# Antibody Fv design against a hypervirulence-associated TUDOR domain protein

The target was the hypervirulence associated protein TUDOR domain-containing protein from leotiomyceta.

Target sequence: MSEIIKDKDGQPIQEGDDVFTPIRGGKHQGEVEKIVTTQEEAKAENVKNPPKVLFTDQHGHGVSHNPETLRHVDK

Starting Fv, numbered sequentially along each chain: VH: QVQLVQSGAEVKKPGASVKVSCKAFGYTFTRTSIHWVRQAPGQGLEWVGWILLRRGKTNYAQKFQGRVTMTRDTSISTAYMELSRLRSDDTAVYYCARDYWAGVEGDYKYYWGQGTMVTVSS VL: DIQMTQSPSSVSASVGDRVTIACRASQSISNYLNWYQQRPGKAPQLLIYAATNLESGVPSRFSGSGSGTDFTLTINSLQPEDFATYYCQQSKEPPETFGGGTKLEIK

Co-folded model of the target and the binder:
């Protein structure tokens, strides 16, 4: 069974979506590169505790966030 | 087992250009970014810029703006840094480096290539 | 740009000594600070990330402290393999700048 991964507002998250989350002193914002939902995927990406949403932030750093901490960027 | 393998040493004359390659192994190449950092002999480390591998978007240190071009070829998992109008003070080891995925704690980490020596001499 | 000032630029020490290396940022970088070790002819290797966390496989004699603008790398009971150059790096915002390095030499 596939599982739909949703942001904090209940919106489905897909690769290519623009997302952000607040952090201390600002935010991490970027385009979704991968949504990790299984332990096999988590191992392959060297992340823990799926589900995770992976993107590169505005500073060129790869980041991993829980889906429920993210919001879509308004167009 | 992420690995970055760079092209070999280069000797160039002032005014020439150099293009250094960085081939990635052990992960999906279009993930994250590649950063380029250089080190002149006996000197510290200097950040040159980064390229987002998914889209090819770049960010260059102001010092190099107008002289550096970063590209990638996703079909061969290779990133490139080209530096033009070389001067003797561009003599350095040039490194490529790739991020790990970091959480909210600011735990950004890099895998480094072995370095490429570029020597600029008359 | 955020400038990183590292001190001392070099230090001579003996096996078994305790060494402290300082790094100061020109503005607050919270805990977005890494420490690297670089042996001659080798790429830098990560020791400490997020100011205080040891990278996997790094001996516990290394420790990092600080936040904001003032940071310290401490090496307790120096070993022969610790004689290298050490760099701090801020990772809060581009350009990601490095300290000038501290060369740790055997005496």
């Amino acid at each position: 069974m596939s599982e739909i991964i949703k942001d904090k507002d209940g919106q489905p998250i897909q690769e290519g979506d623009d997302v952000f989350t607040p952090i201390r002193g600002g935010k991490h914002q970027g385009e979704v590169e991968k949504i990790v939902t299984t332990q096999e995927e988590a191992k392959a990406e060297n992340v823990k505790n799926p589900p995770k949403v992976l993107f590169t932030d505005q500073h060129g750093h790869g980041v991993s966030h829980n889906p429920e901490t993210l919001r879509h960027v308004d167009k | 087992q992420v690995q970055l393998v760079q092209s070999g040493a280069e000797v160039k004359k002032p005014g020439a250009s150099v293009k250094v390659s960085c081939k990635a192994f052990g992960y999906t190449f279009t993930r994250t970014s590649i950063h380029w950092v250089r080190q002149a002999p006996g000197q510290g480390l200097e950040w040159v810029g980064w390229i987002l591998l998914r889209r090819g978007k770049t960010n260059y240190a102001q010092k190099f703006q107008g002289r550096v071009t970063m590209t990638r070829d996703t079909s061969i998992s290779t990133a490139y840094m080209e530096l033009s109008r070389l001067r003797s003070d561009d003599t350095a080891v040039y490194y490529c480096a790739r991020d790990y995925w970091a959480g909210v704690e600011g735990d950004y980490k890099y895998y480094w290539g072995q370095g490429t020596m570029v020597t600029v001499s008359s | 740009d955020i400038q990183m000032t590292q001190s001392p630029s070099s230090v001579s020490a003996s096996v078994g000594d305790r060494v402290t290396i300082a790094c100061r940022a020109s503005q607050s970088i919270s805990n977005y600070l890494n420490w690297y070790q670089q042996r001659p002819g080798k790429a830098p290797q990560l020791l400490i990330y997020a100011a205080t966390n040891l990278e996997s496989g790094v001996p516990s004699r290394f420790s990092g402290s600080g936040s904001g603008t003032d940071f310290t790398l401490t090496i307790n009971s120096l070993q022969p393999e610790d004689f290298a150059t050490y760099y701090c790096q801020q990772s809060k915002e581009p350009p990601e700048t490095f300290g000038g390095g501290t060369k740790l030499e055997i005496k």

All structures and binding changes were computed rather than measured, reflecting a model's assessment of each variant's interface.

## 1. Heavy-chain R55A/A102S

With the starting Fv as the template, heavy-chain R55A/A102S sharply lowered predicted affinity. In the template, CDR-H2 R55 formed a salt bridge with target E31, and the backbone of CDR-H3 A102 paired with the target strand at G62 and S64. The variant could not be placed reliably. Losing the charge or crowding the paired backbones with a hydroxyl might each have been responsible, and the template was kept.

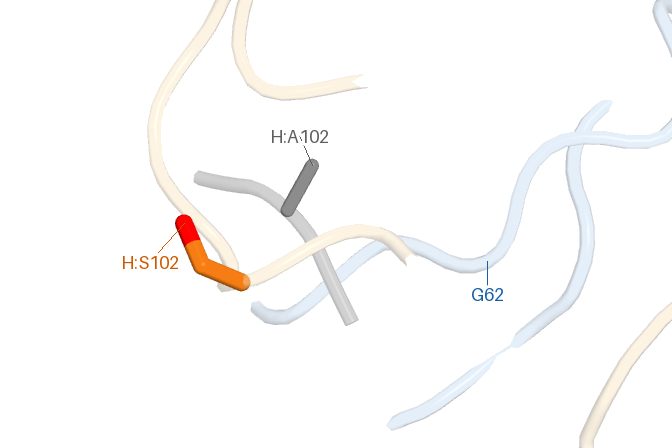
Heavy-chain A102S laid onto the template's pose near target G62, with the old side chain gray, the new one orange and the target blue. Dashes in these pictures mark polar contacts in a single prediction; the discussion ignores those that don't recur across predictions.

## 2. Heavy-chain T32G and light-chain S91R

The mutant carrying heavy-chain T32G and light-chain S91R was classed as affinity-enhancing in the prediction. In CDR-H1, glycine gave up threonine's packing against target G62 but kept its backbone hydrogen bond to target E33. In CDR-L3, S91 had only grazed target H61, whereas R91 bonded to it through its own backbone.

Heavy-chain W50 and Y111 gained hydrogen bonds to the target's H59 backbone and N46, respectively, while heavy-chain D99 lost its hold on H61. The benefit may have come from this resettling of the loops. Both substitutions entered the template.

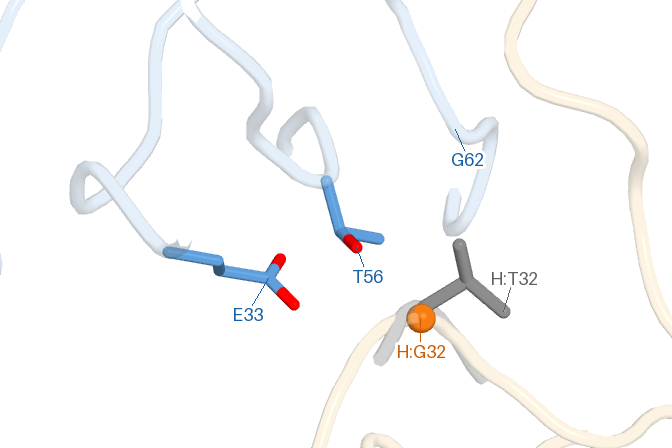
Heavy-chain T32G with target E33, T56 and G62.

## 3. Heavy-chain Y111R and light-chain P94E

For the binder carrying heavy-chain Y111R and light-chain P94E, predicted association was about on par with the template. E94 lay against target H59, as proline had, and added a hydrogen bond to it. However, R111 lost tyrosine's bond to target N46, and light-chain E96 lost its bond to target H61. Gains and losses may have cancelled, and the template stayed unchanged.

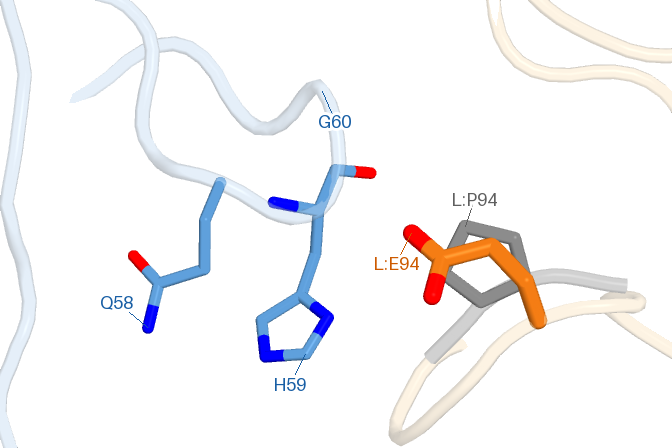
Light-chain P94E with target Q58, H59 and G60.

## 4. Heavy-chain W101F/Y108L

With heavy-chain W101F/Y108L, modelled binding went down steeply. In CDR-H3, W101 had covered a largely hydrophobic target patch of V47, L54, F55, G62 and V63, and hydrogen-bonded to target E45. Phenylalanine, smaller and lacking the indole NH, no longer reached E45 or V47. L108 still touched target H61, as tyrosine had. Reduced coverage of the patch was a plausible cause, though the missing ring at 108 could also have mattered. The pair was dropped.

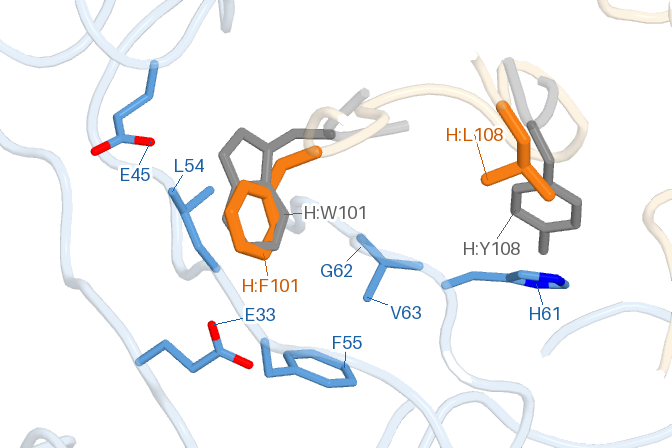
Heavy-chain W101F/Y108L with target residues including E45, L54, F55, H61 and V63.

## 5. Heavy-chain Y108N and light-chain E96N

Heavy-chain Y108N with light-chain E96N appeared highly detrimental to predicted binding. The template held target H61 from both chains, with Y108 packing against it and E96 hydrogen-bonding to it. Neither asparagine kept a stable contact. The Fv shifted, and heavy-chain S33, H35 and W50 lost their bonds to the target backbone at H59 and G60. New salt bridges from heavy-chain R54 and R55 to target E15 and D18 evidently did not compensate, and the template was retained.

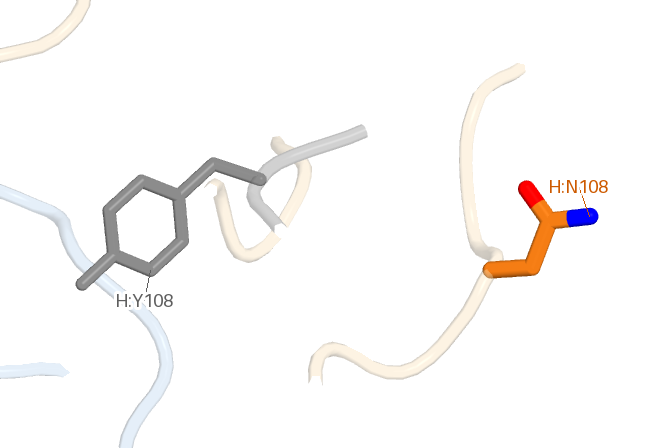
Heavy-chain Y108N, with the old binder laid onto the new pose and no target residue near enough to draw.

## 6. Heavy-chain H35A/D99G

Against the template, heavy-chain H35A/D99G greatly lowered predicted affinity. H35 had hydrogen-bonded to the backbone of target G60, while D99 only brushed target G60 through G62. No dependable binding mode emerged for the variant. Shortening both side chains may have removed support beneath CDR-H1 and CDR-H3, and glycine may have loosened the latter loop. Neither substitution was kept.

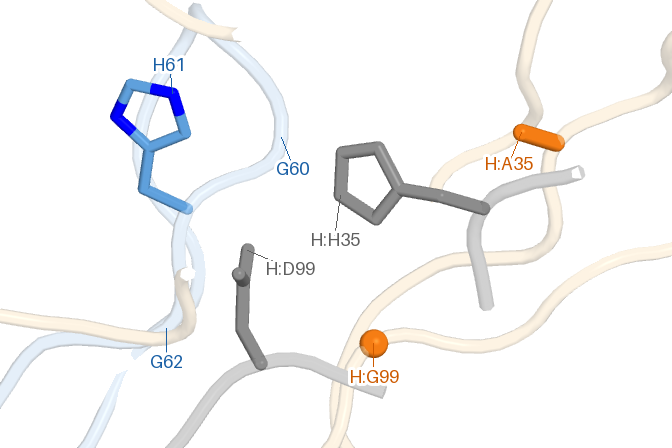
Heavy-chain H35A/D99G with target G60, H61 and G62.

## 7. Heavy-chain W50S/Y100H

The prediction classed heavy-chain W50S/Y100H as strongly affinity-reducing. W50 had rested against target H59 and G60 and bonded to the H59 backbone, whereas Y100 made only glancing contact with target N46 and G62. The variant's position was uncertain. Serine could hardly fill the space of an indole, which made W50S the likelier cause, although it was not tested alone. The template stood.

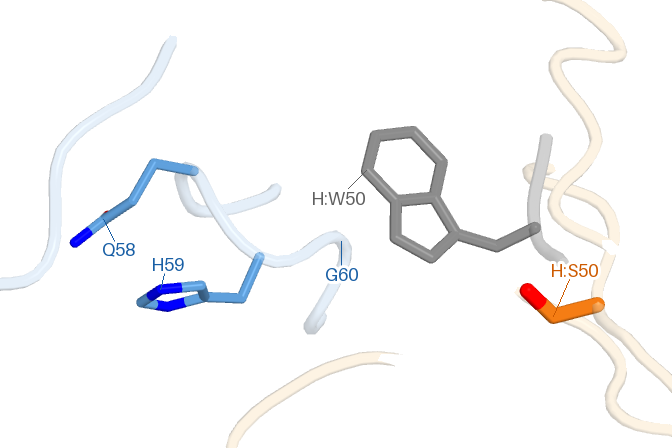
Heavy-chain W50S with target Q58, H59 and G60.

## 8. Heavy-chain H35T and light-chain P94S

With heavy-chain H35T and light-chain P94S, association was predicted to be favored over the template. T35 lost histidine's bond to the target G60 backbone. At light-chain 94, proline's packing against target H59 gave way to hydrogen bonds involving the backbones of both residues. Unlike proline, serine offers a backbone NH and a hydroxyl, which may have outweighed the loss at heavy-chain 35. Both substitutions were carried forward.

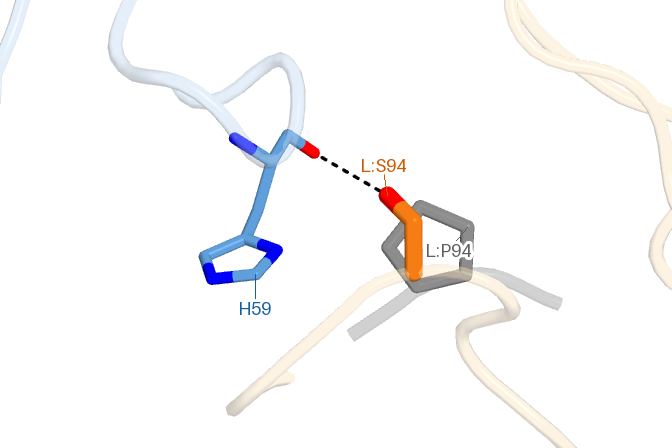
Light-chain P94S with target H59.

## 9. Heavy-chain G32Y and light-chain S94Q

On introducing heavy-chain G32Y and light-chain S94Q, computed binding fell far below the template's. G32 had bonded through its backbone to target E33, and S94 had bonded to target H59. The variant had no trustworthy pose. Both substitutions added bulk where the backbones approached closely, so crowding was a reasonable explanation. Both were discarded.

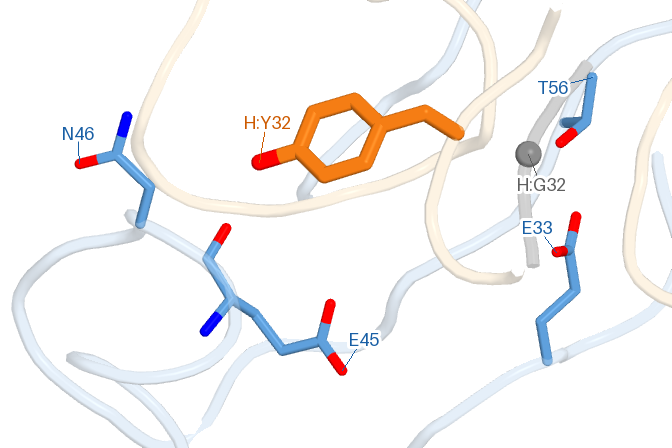
Heavy-chain G32Y laid onto the template's pose, with target E33, E45, N46 and T56.

## 10. Heavy-chain R55K and light-chain Y32N

Heavy-chain R55K with light-chain Y32N appeared inconsequential for predicted binding. Lysine reproduced arginine's packing and salt bridge with target E31, suggesting that either long, positive side chain suited this site. In CDR-L1, Y32 had only skimmed target I23, so little was apparently lost when asparagine made no lasting contact. The template was left as it was.

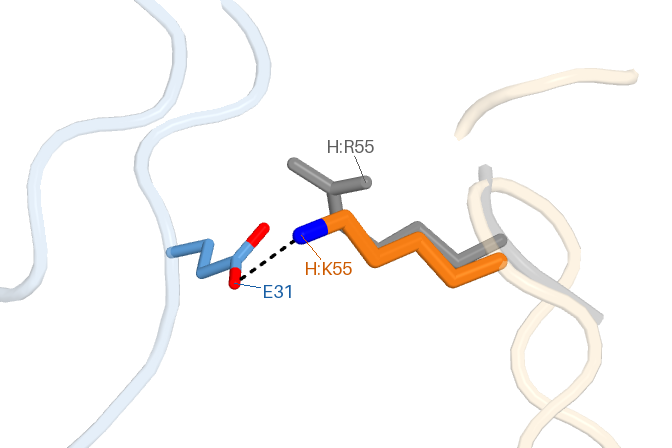
Heavy-chain R55K with target E31.

## 11. Heavy-chain R31N and light-chain S94L

Relative to the template, heavy-chain R31N with light-chain S94L lowered expected affinity by a wide margin. R31 had lain along target E33 and K34, bonded to the E33 backbone and formed a salt bridge with target E45. Asparagine kept only the E33 packing. L94 touched target H59 without serine's hydrogen bonds, and heavy-chain W50 and R54 and light-chain E96 also lost polar contacts. The damage was possibly shared between the two sites, and the pair was rejected.

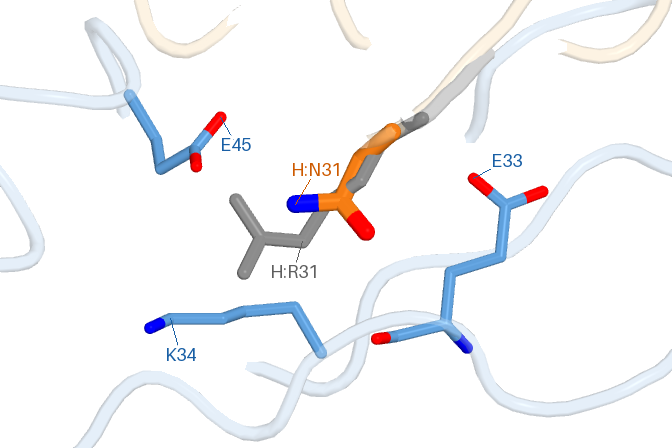
Heavy-chain R31N with target E33, K34 and E45.

## 12. Heavy-chain Y111F and light-chain Y32E

The mutant with heavy-chain Y111F and light-chain Y32E was predicted to be strongly affinity-reducing. Phenylalanine lacked the hydroxyl that had bonded to target N46, and glutamate replaced a ring that scarcely met target I23. No reliable complex was obtained. Both tyrosines had been replaced without net cost in rounds 3 and 10, so their contacts alone did not explain the drop. The added negative charge may have contributed. The template was kept.

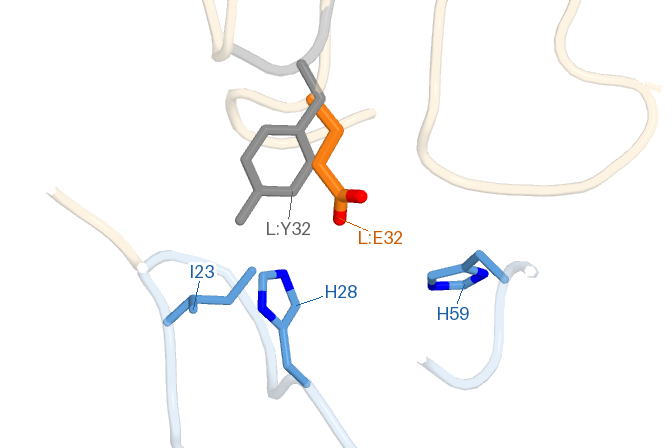
Light-chain Y32E with target I23, H28 and H59.

## 13. Heavy-chain S33A/Y100F

With heavy-chain S33A/Y100F, predicted binding dropped sharply. Each substitution removed a hydroxyl. S33 had hydrogen-bonded to the target G60 backbone, and alanine merely rested against that residue. F100 remained marginal near target G62, much as tyrosine had been. The serine bond seemed the more probable loss, though a structural role for the tyrosine hydroxyl could not be excluded. Neither change was adopted.

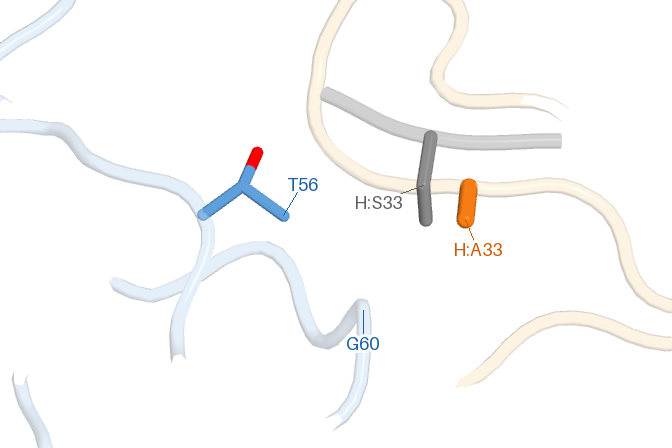
Heavy-chain S33A with target T56 and G60.

## 14. Heavy-chain A102L and light-chain Y32K

Heavy-chain A102L with light-chain Y32K appeared very detrimental to modelled binding. A102 had paired its backbone with target G62 and S64, but leucine held only S64, and neighboring heavy-chain W101 lost contact with target E45. K32 gave up tyrosine's faint contact with target I23. As with serine in round 1, a side chain larger than alanine may have fitted poorly beside the target strand. The template did not change.

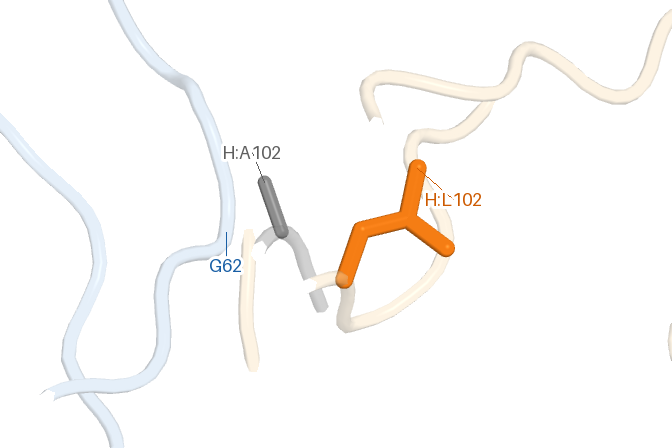
Heavy-chain A102L with target G62.

## 15. Heavy-chain R31H and light-chain R91Q

For the binder carrying heavy-chain R31H and light-chain R91Q, predicted association was strongly disfavored relative to the template. H31 still touched target E33 but lost the bond to its backbone and the packing against target K34. The salt bridge to target E45 became a hydrogen bond. Q91 preserved arginine's backbone bond to target H61. Shorter reach at 31, or less positive charge facing an acidic target, might have accounted for the result. The pair was set aside.

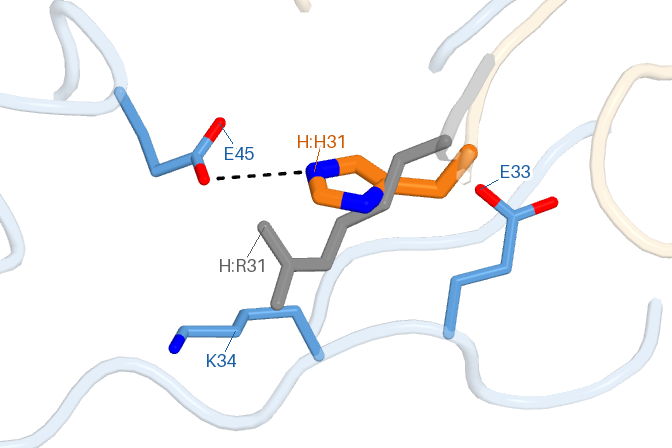
Heavy-chain R31H with target E33, K34 and E45.

## 16. Heavy-chain R31L/E105D

With the template as the baseline, heavy-chain R31L/E105D raised predicted affinity. Leucine surrendered the salt bridge to target E45 but packed against target E33, K34 and E45, more broadly than asparagine or histidine had. It probably suited their aliphatic stems while avoiding arginine's repulsion with K34.

Heavy-chain G26 and T28 gained hydrogen bonds to target N46 and E45, respectively, as heavy-chain W101 let go of the E45 side chain. The shorter D105 lost glutamate's contact with target I23, and its own effect was not isolated. Both substitutions joined the template.

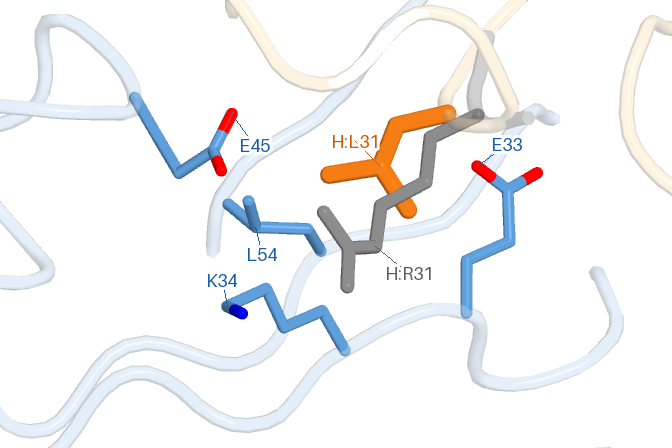
Heavy-chain R31L with target E33, K34, E45 and L54.

## 17. Light-chain Y32E/E93S

Light-chain Y32E/E93S was classed as strongly affinity-reducing in the prediction. In this template, Y32 lay against target R24 and bonded to its backbone, and E93 packed against target H59. E32 found no stable partner despite its charge complementing R24, and S93 hardly reached H59. Target E45 switched from heavy-chain T28 to Y100 and W101, and heavy-chain G26 released target N46. The lost light-chain packing may have unsettled the wider interface. Neither substitution was retained.

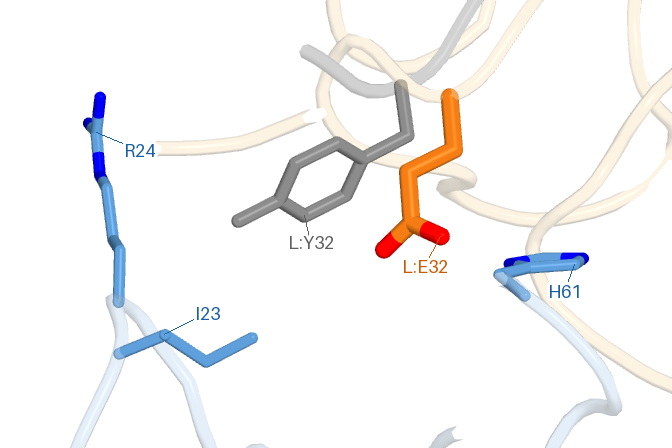
Light-chain Y32E with target I23, R24 and H61.

## The resulting design

The best design came from round 16 and carried heavy-chain R31L/T32G/H35T/E105D and light-chain S91R/P94S. Its interface was modelled with confidence, and its predicted binding was far better than that of the starting Fv.

Final sequence: VH: QVQLVQSGAEVKKPGASVKVSCKAFGYTFTLGSITWVRQAPGQGLEWVGWILLRRGKTNYAQKFQGRVTMTRDTSISTAYMELSRLRSDDTAVYYCARDYWAGVDGDYKYYWGQGTMVTVSS VL: DIQMTQSPSSVSASVGDRVTIACRASQSISNYLNWYQQRPGKAPQLLIYAATNLESGVPSRFSGSGSGTDFTLTINSLQPEDFATYYCQQRKESPETFGGGTKLEIK

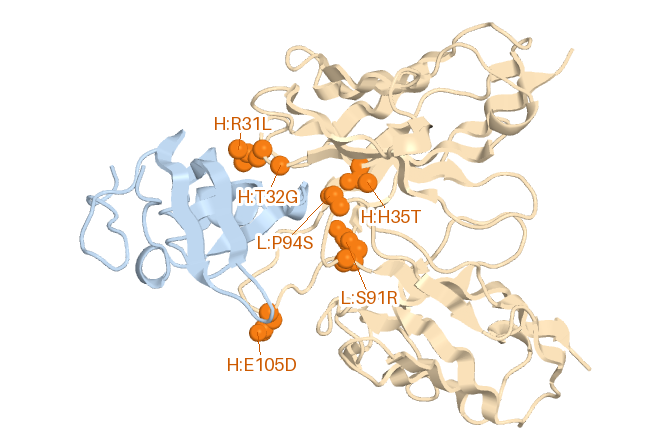
The whole final complex, with the target pale blue, the binder pale orange and side chains that differ from the start as orange spheres.

## What the target wants from a binder

The predictions favored a close fit along target H59 through S64, largely through backbone hydrogen bonds. In the heavy chain, this meant serine at 33 for target G60, tryptophan at 50 for H59 and G60, tryptophan at 101 for the patch around V47 and L54, and alanine at 102 beside the strand. Target H61 was best held between heavy-chain Y108 and light-chain E96, with light-chain R91 contributing its backbone. Target H59 was best served by a small hydrogen-bonding serine at light-chain 94.

Around that core, the predictions favored heavy-chain leucine at 31 and glycine at 32 against target E33, a positive residue at heavy-chain 55 for target E31, and light-chain Y32 once it engaged target R24.

They disfavored shrinking the central aromatics, adding bulk at heavy-chain 32 or 102, and removing the heavy-chain S33 hydroxyl. Variants with shorter polar residues at heavy-chain 31 or a charge at light-chain 32 also fared poorly. Because every round paired substitutions, each single-position preference remained an inference.